Reading the interface of a minibinder for a plant ribonuclease H-like protein

A proline sits in a loop on the target, its ring offering a small, rigid, nonpolar surface beside a strand and a largely hydrophobic helix face. The target is a Brassicaceae polynucleotidyl transferase of the ribonuclease H-like superfamily, and its partner is a 67-residue minibinder. All structures here, and all verdicts on whether binding rises, falls or holds, are computed rather than measured.

Target sequence: MSTSTVETGYGGRIRVTVARNDRDITSEVRTFLCNKENANKIIGLDTERSVVGGDSEYPPESKLVILELSDGQNCLIIPLPYVQGNKLPVSLTNFLNLPDFTFTGVGINKALKMLKSECGLTCKNAVDIGPSSPIYEDWDNDSLTEDQINLAAANAYLAFKVGNLIREAMY

Starting binder: SEEEEYVDIIERAAKIFLEKGLGDEEEVRKLLEKVRKVKESGNVTEDDVFELSDRLFAIVLDYLKSQ

This is the structural model for those sequences.
């Protein structure tokens, strides 16, 4: 488990955890569930996409390389694909489908379609707050840079903050 | 349509900002006027949504940085 503190550039500092196994993911999900500062039970959700090299017979296609979640104080970064094809832990699946949490994000509808297709994840209460984000080039989930992790964390935090600011508009 | 749903969310968010006095009021009112014109056109395009969304996020980001 790799943990750091990141300045988001949007007026907050968050604790960022890069999780590559079930135990670390489950631990951070528990942290989200127990966060009393998140009174509105809103989770910022974003993904990062990258073009991965195509061969000579096919154009390159984009794939998910990071799933990121934030509750305003914490950010969980999950590099994708997860553990060489293993399913993501049930703790994450159950969390994404809790009826009392709302997951907000820029382009979240498209992100969730890709998460379902690539990872089998679903999310019960999602609210899309804007068009999808850019697609990057040559991001590799095995060698994510500090800048790439910080960008992902800031995106999840922004999704959380905007979701909280417009909470009444989502209903 | 999906575009119309985005415009509705943007409109409601801008109205909340105006009601609560969040952000630059002049910019919020300009955004609401743009929303009104887009809705009156009868044909909401993806480009309309991008422009309105960019405007909303600029207002939100300026507000968050001012806190």

The binder uses its first and third helices. Helix 1 runs from target strand residue D128 to the target helix around L165 and A169, while helix 3 meets the proline, P131, and reaches target Y10 and L158. Every swap is made in the binder, and each variant is compared with the baseline, the best design so far.

Q: In helix 1, I16 rests against target E168 and A169. How would you characterise the effect of I16V on binding?

A: Favourable: predicted binding improves, and I16V joins the baseline. Valine, one carbon smaller, only grazes target L165, E168 and A169, so the contacts do not explain the gain.

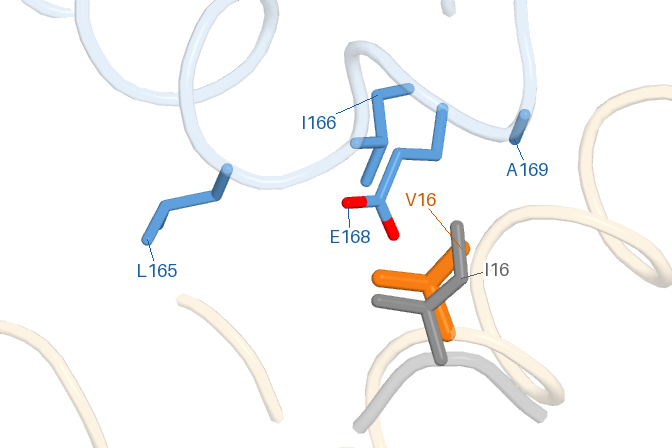
I16V beside target L165, I166, E168 and A169, with the old side chain gray, the new one orange and target residues blue. Dashes in these pictures mark polar contacts in a single prediction; the text goes by what most predictions agree on, which may be fewer bonds.

Q: K20, in helix 1, forms a salt bridge with target E168. If K20Y were made, would binding suffer?

A: Yes, binding is predicted to suffer, so K20 stays. The variant cannot be placed reliably on the target. A bulky ring may fit poorly here, and the result need not mean that the salt bridge is essential.

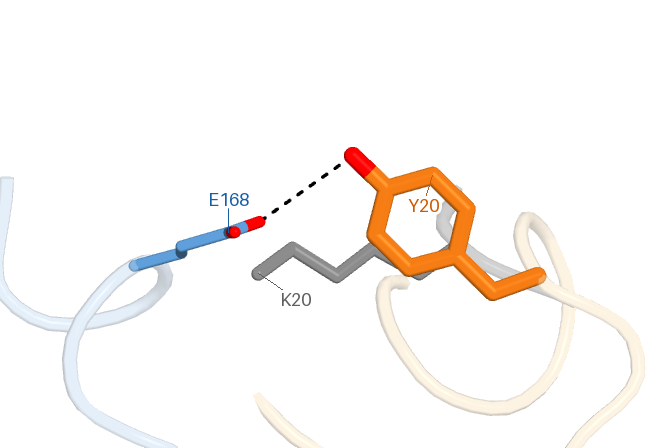
K20Y with target E168.

Q: R12, in helix 1, lies against target A169. Does R12L improve recognition of the target?

A: No, predicted recognition worsens greatly, and R12 stays. No dependable bound arrangement emerges. In the starting design, arginine also hydrogen-bonds to the backbone of target A169, so leucine may lack the reach and polarity this spot calls for.

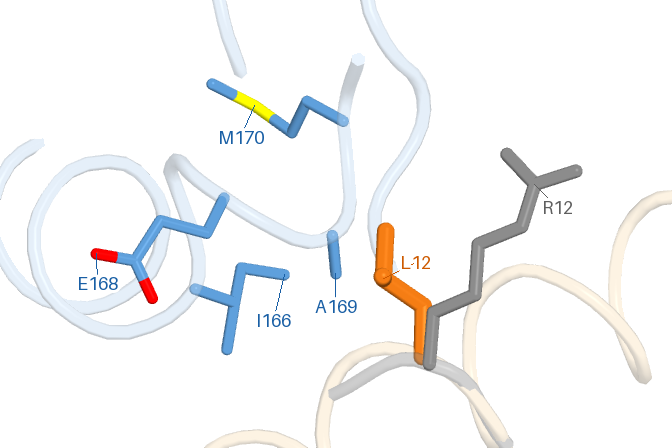
R12L laid onto the baseline's pose, near target I166, E168, A169 and M170.

Q: In helix 1, Y6 hydrogen-bonds to target D128 and lies against it, G130 and P131, while I9 brushes target D128 and A169. True or false: Y6N/I9D would outperform the baseline.

A: False, it is predicted to fall far short and is dropped. Its placement is uncertain. Losing the ring and putting an acid near target D128 could each hurt, but their effects cannot be separated.

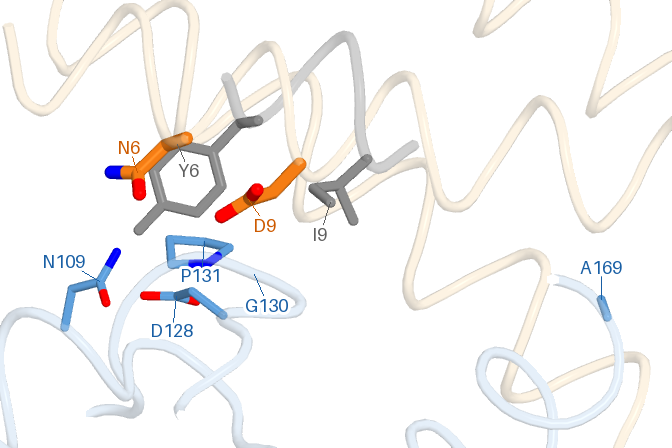
Y6N/I9D with target N109, D128, G130, P131 and A169.

Q: F17, in helix 1, leans on target L165. What effect does F17Q have on binding?

A: A strongly unfavourable one in the prediction, so F17 remains. There is no trustworthy pose to inspect, but a polar amide is probably a poor substitute for an aromatic ring against leucine.

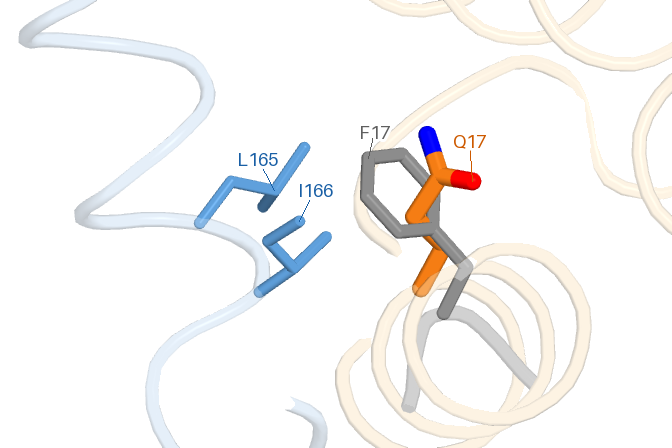
F17Q with target L165 and I166.

Q: Binder K20 still pairs with target E168. If K20E reversed its charge, would binding suffer?

A: No, it is expected to hold about steady, and the baseline keeps K20. Glutamate makes no lasting target contact, which suggests the salt bridge contributes little. Exposed ion pairs often do little because water already solvates both partners well.

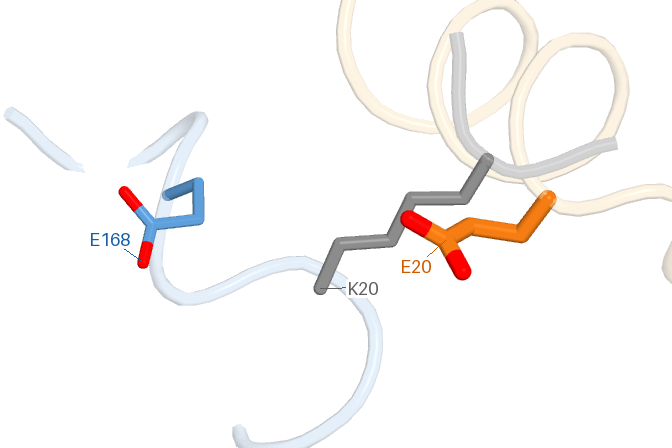
K20E with target E168.

Q: In helix 3, L61 contacts the target loop residue Y10. Does L61I confer better recognition?

A: Yes, predicted recognition improves greatly, and L61I is carried forward. Isoleucine keeps the contact with target Y10 and also meets target L158. It has the same atoms as leucine but branches nearer the backbone, so the gain probably comes from shape.

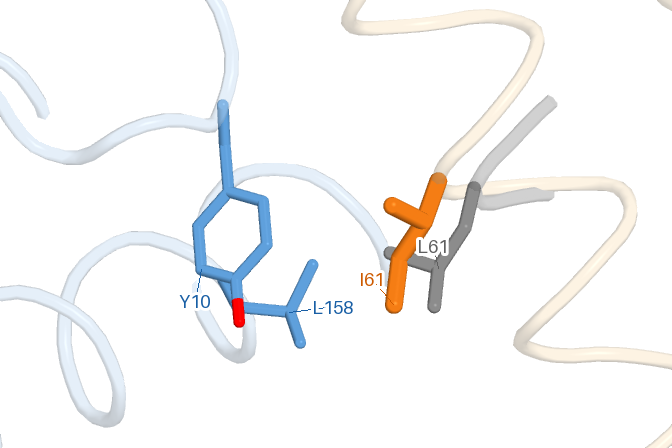
L61I with target Y10 and L158.

Q: Binder K20 bridges to target E168, and L64 in helix 3 nestles against target Y10, K161 and L165. True or false: K20D/L64H would bind better than the baseline.

A: False, it is predicted to do far worse, and neither swap is kept. No reliable pose is found. Since position 20 tolerates glutamate, suspicion falls on the polar histidine in a nonpolar spot, although aspartate is a poor helix former and may share the blame.

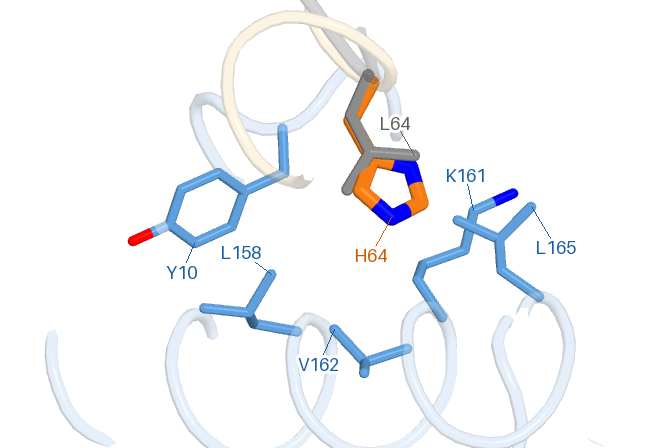
L64H laid onto the baseline's pose, among target Y10, L158, K161, V162 and L165.

Q: Binder Y6 covers target D128, G130 and P131 and hydrogen-bonds to the aspartate. How would you characterise the effect of Y6R?

A: Unfavourable: computed binding drops sharply, so Y6 stays. Arginine hydrogen-bonds to the backbone of target G130, and binder E2 gains a hydrogen bond to target N109. These apparently cannot replace the tyrosine's packing and its bond to target D128. Binder F17 also loses target I166, and binder V49 loses target P131.

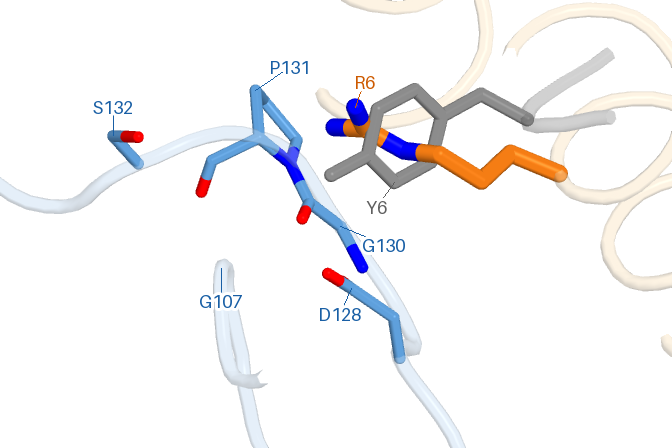
Y6R with target G107, D128, G130, P131 and S132.

Q: A13 in helix 1 touches target I166, and F57 in helix 3 sits among target V106, I129, L158 and V162. If A13S/F57L were made, would binding suffer?

A: Yes, heavily, according to the prediction, and the pair is set aside. Serine still touches target I166, but leucine retains only target V106. Binder S53 also loses target P131, while binder V16 gains target E168. An underfilled hydrophobic pocket is the likely cause, though this variant alone cannot show it.

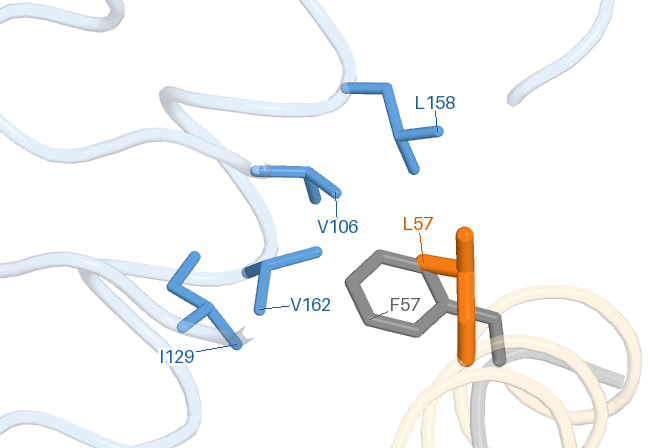
F57L with target V106, I129, L158 and V162.

Q: Binder Y6 has its hydrogen bond to target D128 and lies over target G130 and P131, while binder I9 skims target D128, A169 and M170. Does Y6W/I9N improve recognition?

A: No, modelled recognition is much poorer, and the baseline stands. Tryptophan spreads over target D128, I129, G130 and P131 but lacks the hydrogen bond, and asparagine finds no stable contact. Either the missing hydroxyl or the added polarity at position 9 could be responsible.

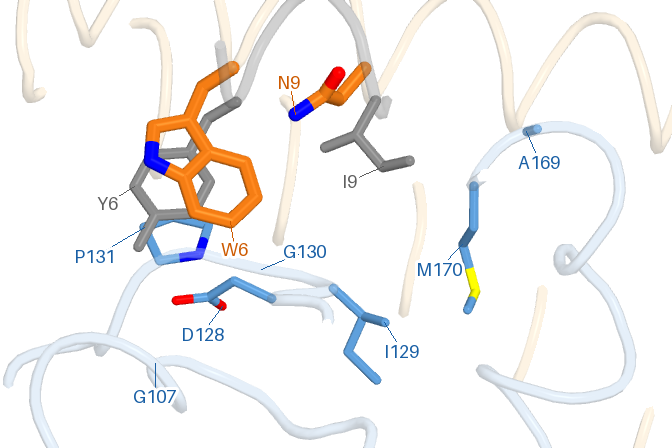
Y6W/I9N with target D128, I129, G130, P131, A169 and M170.

Q: Binder I61 sits against target Y10 and L158. True or false: I61D would outperform the baseline.

A: False, it is predicted to underperform by a wide margin, so I61 remains. Aspartate touches target Y10 but not L158, and binder L64 loses target L165. Stripping water from a charged group to place it on this nonpolar patch is probably costly.

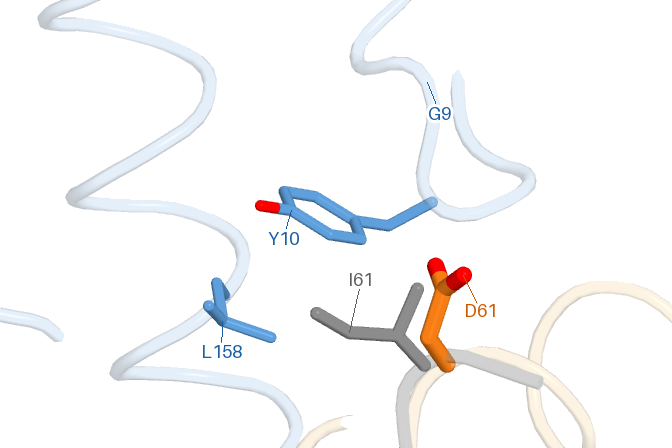
I61D with target G9, Y10 and L158.

Q: In helix 1, I9 skims target D128, A169 and M170, and in helix 3, V60 grazes target V162 and L165. What effect does I9F/V60I have on binding?

A: A favourable one: predicted binding improves, and both swaps enter the baseline. Phenylalanine settles against target I129, I166, A169 and M170, isoleucine presses on target V162, and binder V16 gains contact with target E168. Larger nonpolar side chains seem to fill spare room, though neither swap can be credited alone.

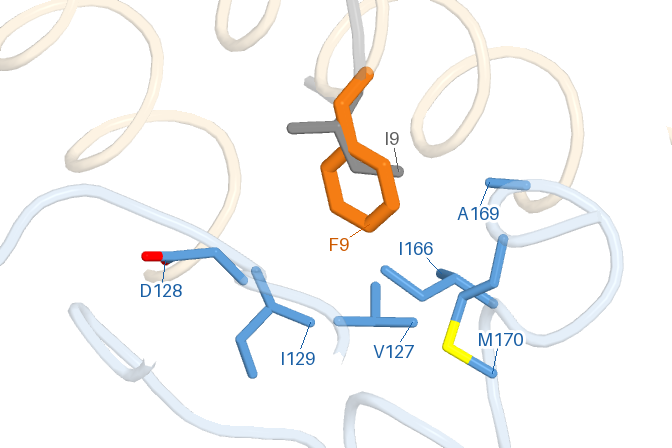
I9F with target V127, D128, I129, I166, A169 and M170.

Q: Binder A13 rests on target I166, and K65, near the end of helix 3, only just reaches target G9. If A13T/K65A were made, would binding suffer?

A: Yes, predicted binding falls steeply, and both are discarded. Threonine keeps target I166, and the new alanine has no persistent contact. Binder R12, V16 and F17 lose their packing against target A169, E168 and I166, respectively. That pattern suggests the branched threonine nudges helix 1 away, but a role for K65A cannot be excluded.

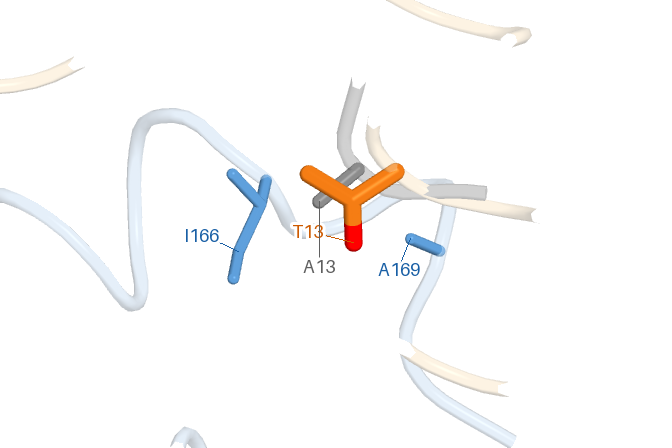
A13T with target I166 and A169.

Q: With binder A13 still against target I166, does A13S alone confer better recognition?

A: No, predicted recognition is essentially unaffected, and A13 stays. Serine preserves the contact, and binder K20 no longer lies near the like charge of target R167. A small side chain seems sufficient here. This points to F57L as the trouble in A13S/F57L, although the baseline has since changed.

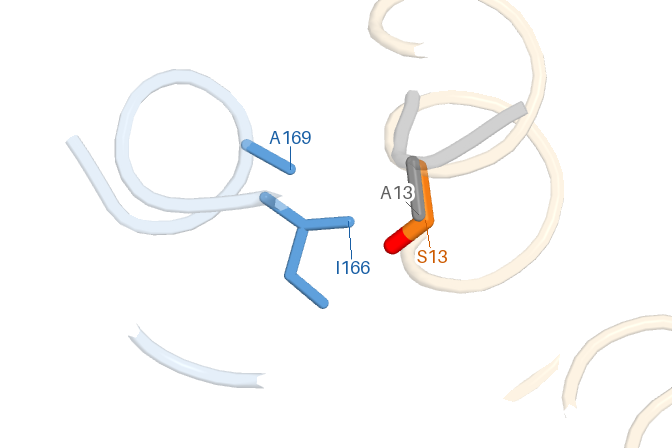
A13S with target I166 and A169.

Q: Y63, in helix 3, lies against target L165. True or false: Y63F would outperform the baseline.

A: False, the two roughly tie in predicted binding, and Y63 is retained. Phenylalanine meets target L165 too, so the ring probably supplies the contact and the hydroxyl adds little.

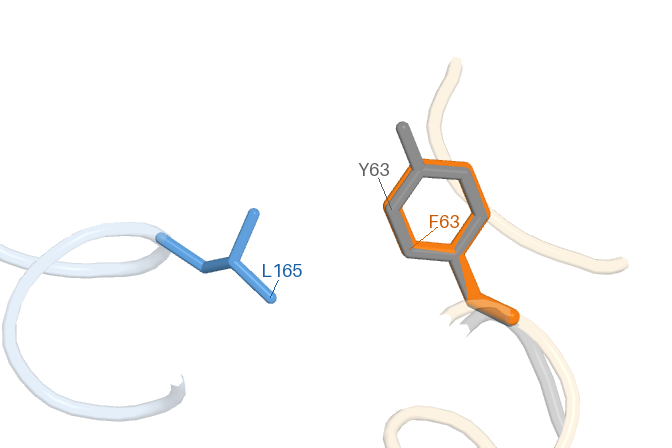
Y63F with target L165.

The best design overall carries I9F/I16V/V60I/L61I. It is predicted to bind far better than the starting binder, and its interface is modelled with confidence.

Final binder: SEEEEYVDFIERAAKVFLEKGLGDEEEVRKLLEKVRKVKESGNVTEDDVFELSDRLFAIIIDYLKSQ

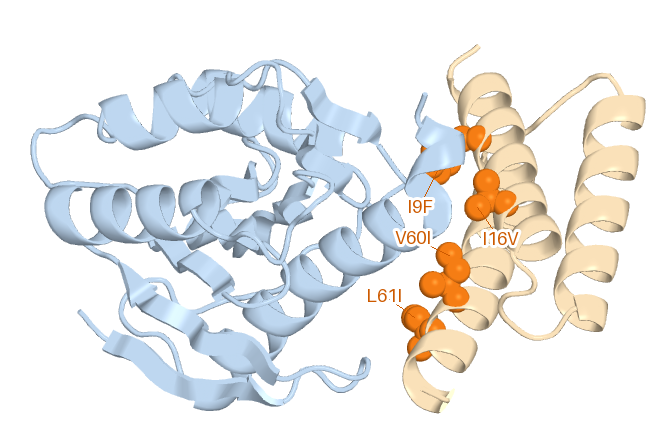
The whole final complex, with the target pale blue, the binder pale orange and the side chains that differ from the start as orange spheres.

For this target, the predictions favour closely fitted nonpolar side chains with a few polar anchors. On binder helix 1, that means tyrosine at 6 to cover the target loop and hydrogen-bond to target D128, arginine at 12 to reach the backbone of target A169, and phenylalanine at 17 against target L165 and I166. Position 13 suits a small alanine or serine, and position 16 does better with valine than isoleucine.

On binder helix 3, they favour phenylalanine at 57 among target V106, I129, L158 and V162, isoleucine at 61 against target Y10 and L158, and probably leucine at 64. Phenylalanine at 9 and isoleucine at 60 are favoured as a pair. Binder V49, F50 and S53 gather around target P131, though no variant tests them. Position 63 accepts tyrosine or phenylalanine, and position 20 accepts lysine or glutamate but fares worse with tyrosine.

The predictions argue against polar or charged groups at the nonpolar contacts of binder positions 17 and 61, and against giving up Y6 or R12. More tentatively, because the evidence comes from paired swaps, they also discourage shrinking F57, branching at 13, and polar side chains at 9 or 64.